# A minibinder for diamine acetyltransferase 1

The target is diamine acetyltransferase 1: MEEQVMLTEKGNATVAGGGRVSGTCHLHPGHHYVFLLPLLADLLEDGFGEHPFYHCLVAEVPKEHQSPEGHSVVGFAMYYFTYDPWIGKLLYLEDFFVMSDYRGFGIGSEILKNLSQVAMKCRCSSMHFLVAEWNEPSINFYKRRGASDLSSEEGWRLFKIDKEYLLKMAAEE

The starting minibinder is: MAYDFFLEIIEDIAEDEGRDVRRVIKKTLMFLVLNFSEDLDEEEIEEMLEELEEFLEERYGNR

Nothing here has been measured at the bench; the structures and all effects on binding are computed predictions.

## Around target H71 and along binder helix 3

Trial 1 makes the swap F36Y in helix 2 of the starting design, which serves as the template. Binder F36 rests against target H71. The swap is predicted to be tolerated, with no clear gain, so the template stands. Y36 keeps the same contact, suggesting that the ring does the work and the added hydroxyl contributes little.

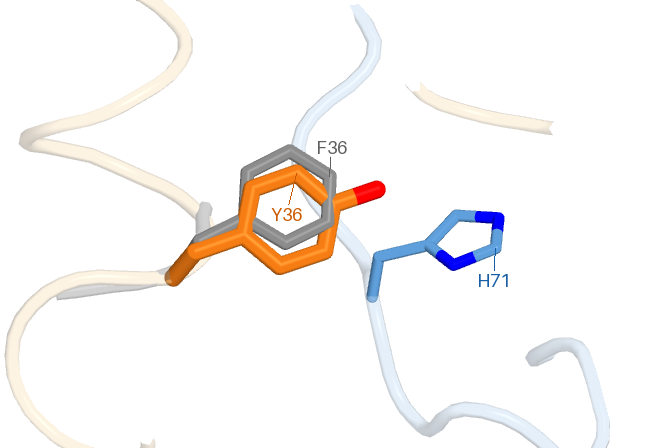
F36Y beside target H71, with the old side chain in gray, the new one in orange and the target's residues in blue. Dashes in these pictures mark polar contacts in a single prediction; the description keeps to bonds found in a majority of the models.

Trial 2 combines E38Y in helix 2 with E53L in helix 3. E38 only grazes target T14, V15 and A16, while E53 lies against target L36. Predicted binding is about the same, and neither swap is kept. Y38 meets target V15 and A16 and hydrogen-bonds to the backbone of G70, while L53 turns to target H31, H32 and Y33. Extra contacts evidently need not make a better design.

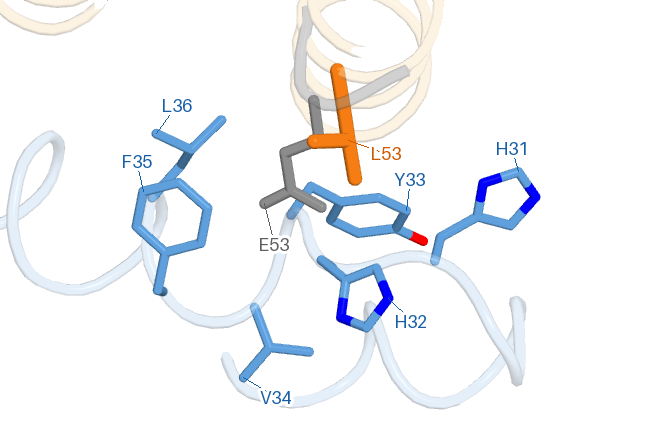
E53L alongside the target stretch from H31 to L36.

Trial 3 pairs A2L, in the binder's opening loop, with F5E in helix 1. A2 has no lasting partner, and F5 touches target H71. The pair is predicted to be tolerated, leaving the template unchanged. L2 remains unengaged and E5 merely brushes target S72, so the lost aromatic contact is probably dispensable.

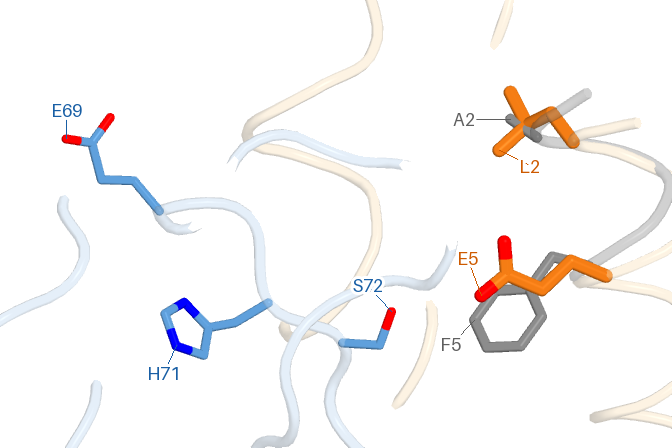
F5E and A2L, shown with target E69, H71 and S72.

Trial 4 tests E53F alone, replacing the glutamate that leans on target L36. The variant is predicted to bind about as tightly as the template and is set aside. The ring lies against target H32, Y33 and F35 instead, perhaps trading one modest contact surface for another.

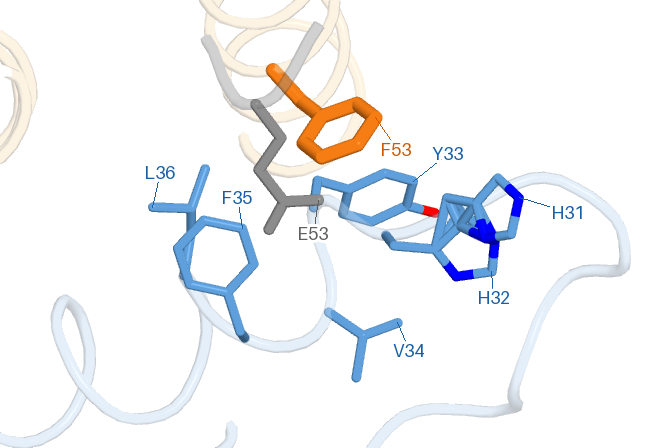
E53F with target H32, Y33, F35 and L36.

In trial 5, E42H replaces a helix 3 glutamate that hydrogen-bonds to target S22. No clear change in binding is predicted, and the template stays. H42 gives up that bond and settles against target V21. A surface hydrogen bond competes with water, which may be why losing it costs so little.

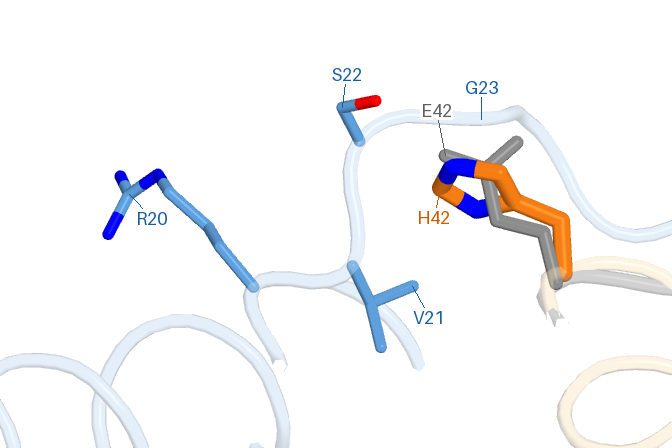
E42H near target V21 and S22.

Trial 6 removes the same bond to target S22 with E42F. This swap is also predicted to be tolerated, and it is not carried forward. F42 reaches target V21, G23 and L37. Since glutamate, histidine and phenylalanine fare alike, the position appears to be permissive.

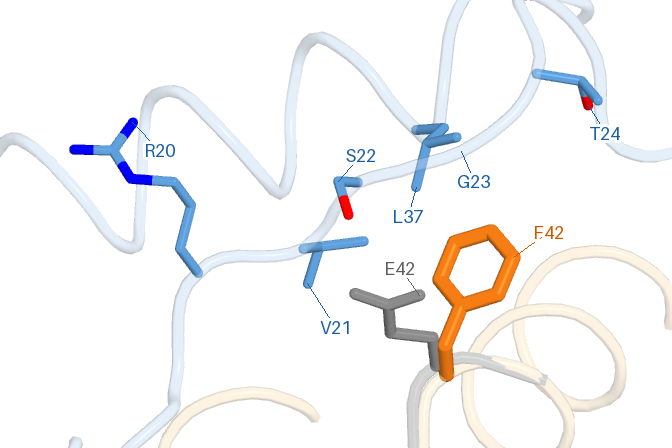
E42F among target V21, S22, G23 and L37.

## The binding face of helix 2

Trial 7 introduces I25Y and F31K. Binder I25 touches target L36, and F31 sits among target V73, V74, F76, F97 and M99. Together the swaps are predicted to be severely damaging, and they are discarded. The binder can no longer be placed reliably, so there are no new contacts to read. Putting a charged lysine into a hydrophobic pocket is a plausible cause, but the bulkier tyrosine may contribute too.

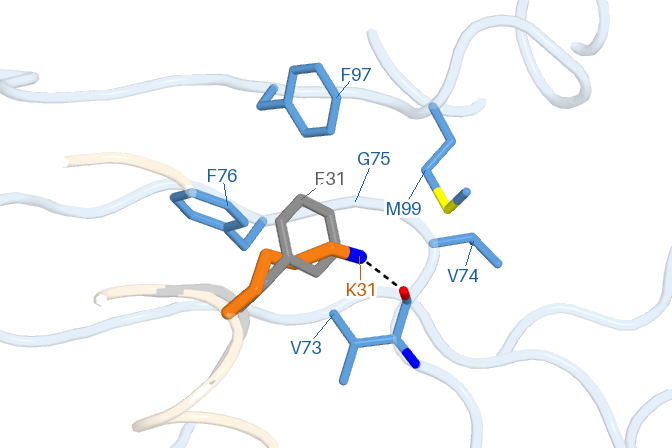
F31K with target V73, V74, F76, F97 and M99.

Trial 8 changes two neighbours through L29Q and M30R. L29 contacts target L39, while M30 lies against target L43, Y54 and F76. This design is predicted to bind far more weakly, so the template is retained. Again no dependable binding arrangement emerges. Glutamine and arginine probably cannot recover the cost of shedding water on this largely nonpolar surface, although their separate effects are unknown.

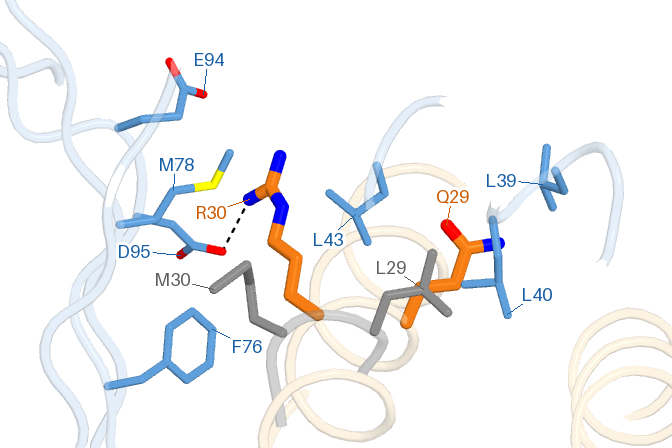
M30R and L29Q with target L39, L43, F76 and M78.

Trial 9 makes N35L. The asparagine touches target H71 and V73 and hydrogen-bonds to the backbone of S72 and V73. Leucine is predicted to be tolerated, without earning a place in the template. Of those interactions, it keeps only the contact with target V73. Easier burial of a nonpolar side chain may roughly offset what is lost.

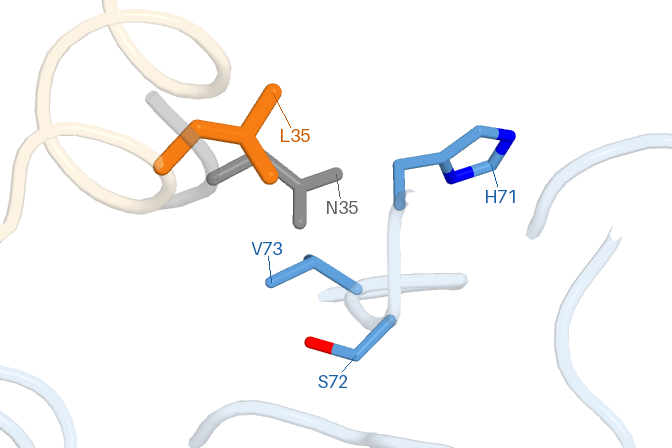
N35L next to target H71, S72 and V73.

Trial 10 joins I25W, at the contact with target L36, to E38I, where the glutamate skims target T14, V15 and A16. Much weaker binding is predicted, and both swaps are dropped. The binder shifts, neither new side chain holds a steady contact, and binder L52 also loses target L36. Both designs with a large aromatic at position 25 fare badly, hinting at limited room, but neither tests that swap alone.

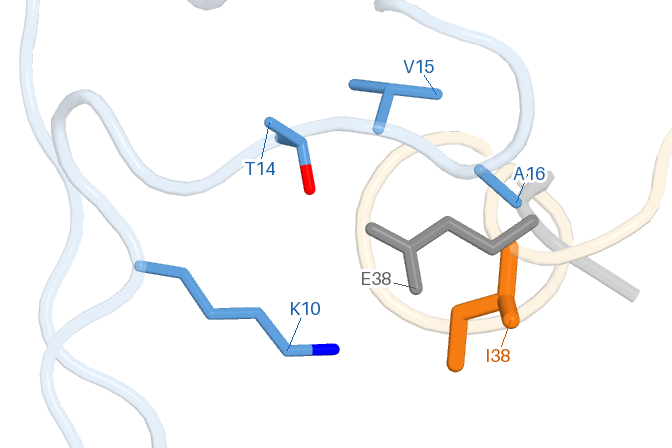
E38I with target K10, T14, V15 and A16.

## The end of helix 2 and the flanking helices

Trial 11 combines F36Y and E53A, at positions that touch target H71 and L36, respectively. The pair is predicted to be advantageous, and both swaps enter the template. Y36 has no steady partner here, A53 meets target H31, and binder I25 and E57 gain contacts with target Y33. F36Y alone makes no clear difference, which points to E53A or to the combination. Leucine and phenylalanine also remove the charge at position 53 without benefit, so alanine's small size may be what helps the binder settle against target Y33.

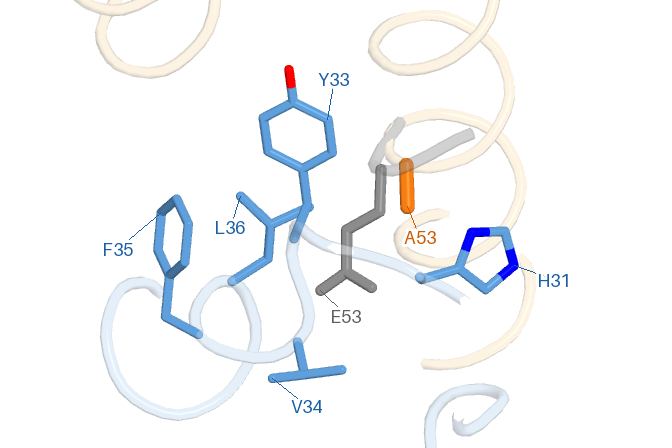
E53A with target H31, Y33 and L36.

Trial 12 applies S37I to this new template, replacing a helix 2 serine that scarcely reaches target L44. The design is predicted to bind more tightly and becomes the template. I37 nestles against target V15, V21 and L44. Its branched hydrocarbon probably fills a nonpolar hollow for which serine is too small and too polar.

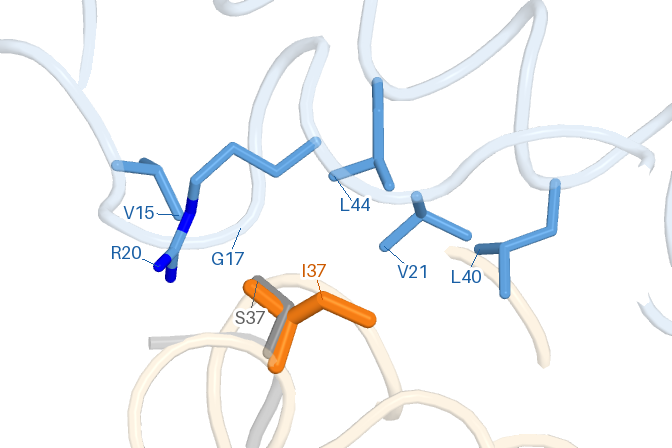
S37I among target V15, R20, V21 and L44.

Trial 13 uses I9V to shorten a helix 1 side chain that rests on target M99. Predicted binding is essentially unchanged, and I9 stays. Valine still reaches that methionine, so isoleucine's extra carbon seems to matter little.

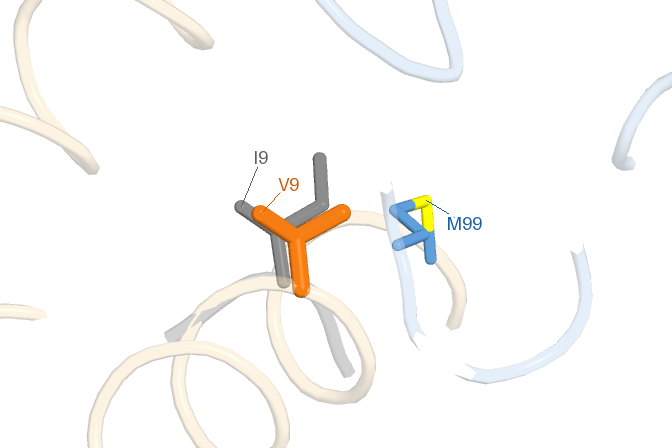
I9V beside target M99.

Trial 14 makes N35M, replacing the asparagine that contacts target H71 and V73 and bonds to the backbone of S72 and V73. The swap is predicted to be advantageous and joins the template. M35 loses the hydrogen bonds but keeps both packing partners, and the backbone of binder I37 gains a hydrogen bond to target R20. Long, flexible methionine may offer nonpolar burial while still reaching target H71, which leucine misses.

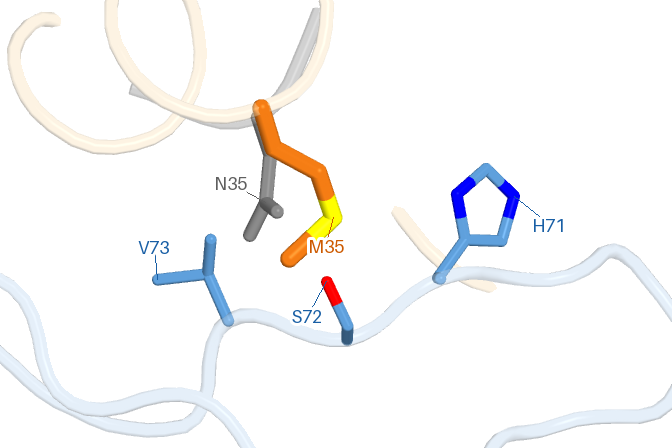
N35M with target H71, S72 and V73.

In trial 15, M35F puts a ring in place of the methionine spanning target H71 and V73. The variant is predicted to bind more weakly, so M35 remains. Like leucine, F35 touches only target V73. The bond from binder I37 to target R20 disappears, binder I25 loses target L36, and binder E8 approaches the like charge of target E69. A rigid ring may fit poorly enough to disturb distant contacts.

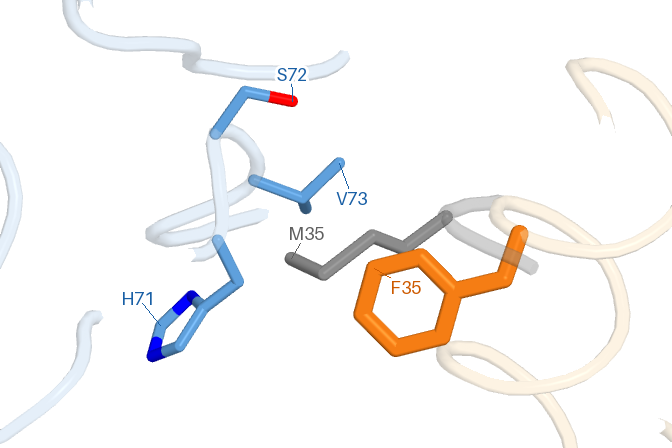
M35F alongside target H71, S72 and V73.

Trial 16 makes E46F in helix 3, where the template's glutamate both leans on target Y33 and hydrogen-bonds to it. The swap is predicted to be damaging and is not kept. F46 contacts target V21, C25, Y33 and L37, but the hydrogen bond is gone, as are those from binder I37 to target R20 and from binder E38 to the backbone of target A16. The added packing apparently fails to repay these polar losses.

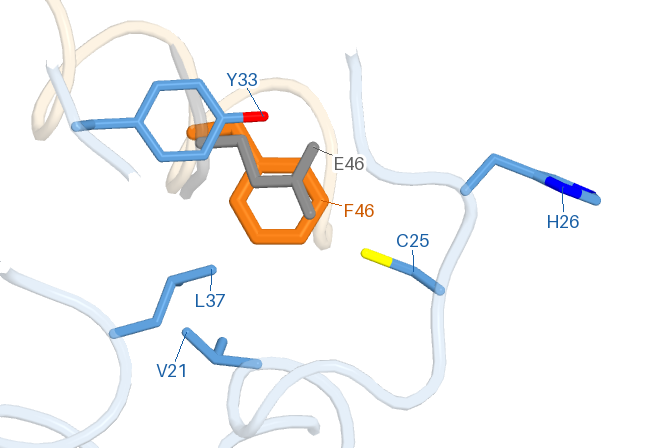
E46F among target V21, C25, Y33 and L37.

Trial 17 tests F5Y in helix 1, where the phenylalanine now touches target H71 and M99. Tyrosine is predicted to be tolerated, and the template is unchanged. Y5 preserves both contacts and adds a hydrogen bond to the backbone of target V73, which may simply replace bonds to water.

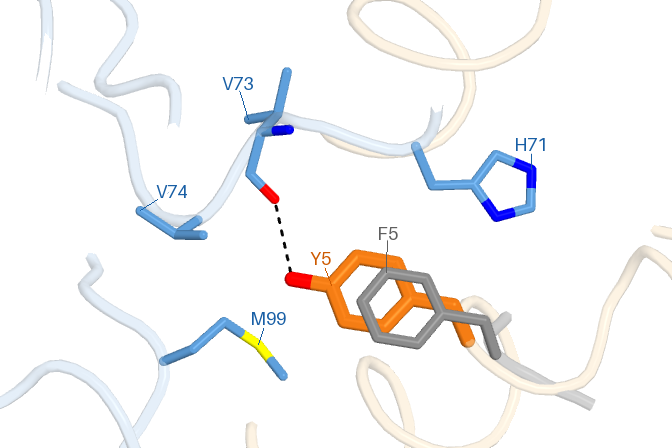
F5Y with target H71, V73 and M99.

## The interface as a whole

The best design comes from trial 14 and carries N35M, F36Y, S37I and E53A. It is predicted to bind far more tightly than the starting design, through a confidently modelled interface.

Its sequence is: MAYDFFLEIIEDIAEDEGRDVRRVIKKTLMFLVLMYIEDLDEEEIEEMLEELAEFLEERYGNR

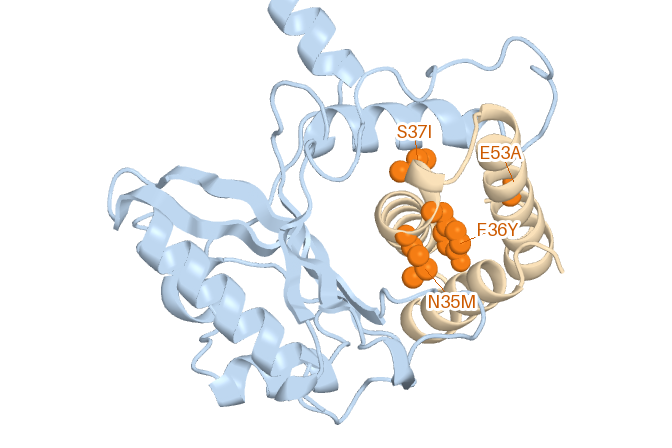
The final complex, with the target in pale blue, the binder in pale orange and the side chains changed by N35M, F36Y, S37I and E53A as orange spheres.

The predictions favor a hydrophobic face on helix 2, with binder M30, F31 and L34 gathered around target F76, and binder I25 and L29 against target L36 and L39. Helix 3 extends this face through binder L49 and L52. Salt bridges, untested by any swap, join binder D16, K26 and K27 to target R103, E94 and D95, respectively.

Around that core, the favored binder side chains are a flexible methionine at 35, a branched nonpolar isoleucine at 37, a hydrogen-bonding glutamate at 46 and a small alanine at 53, the last tested only alongside Y36. Positions 5, 9 and 42 accept the alternatives tried. The predictions argue against phenylalanine at 35 or 46 and, on the evidence of paired swaps, against polar or charged residues at 29 to 31 and large aromatics at 25.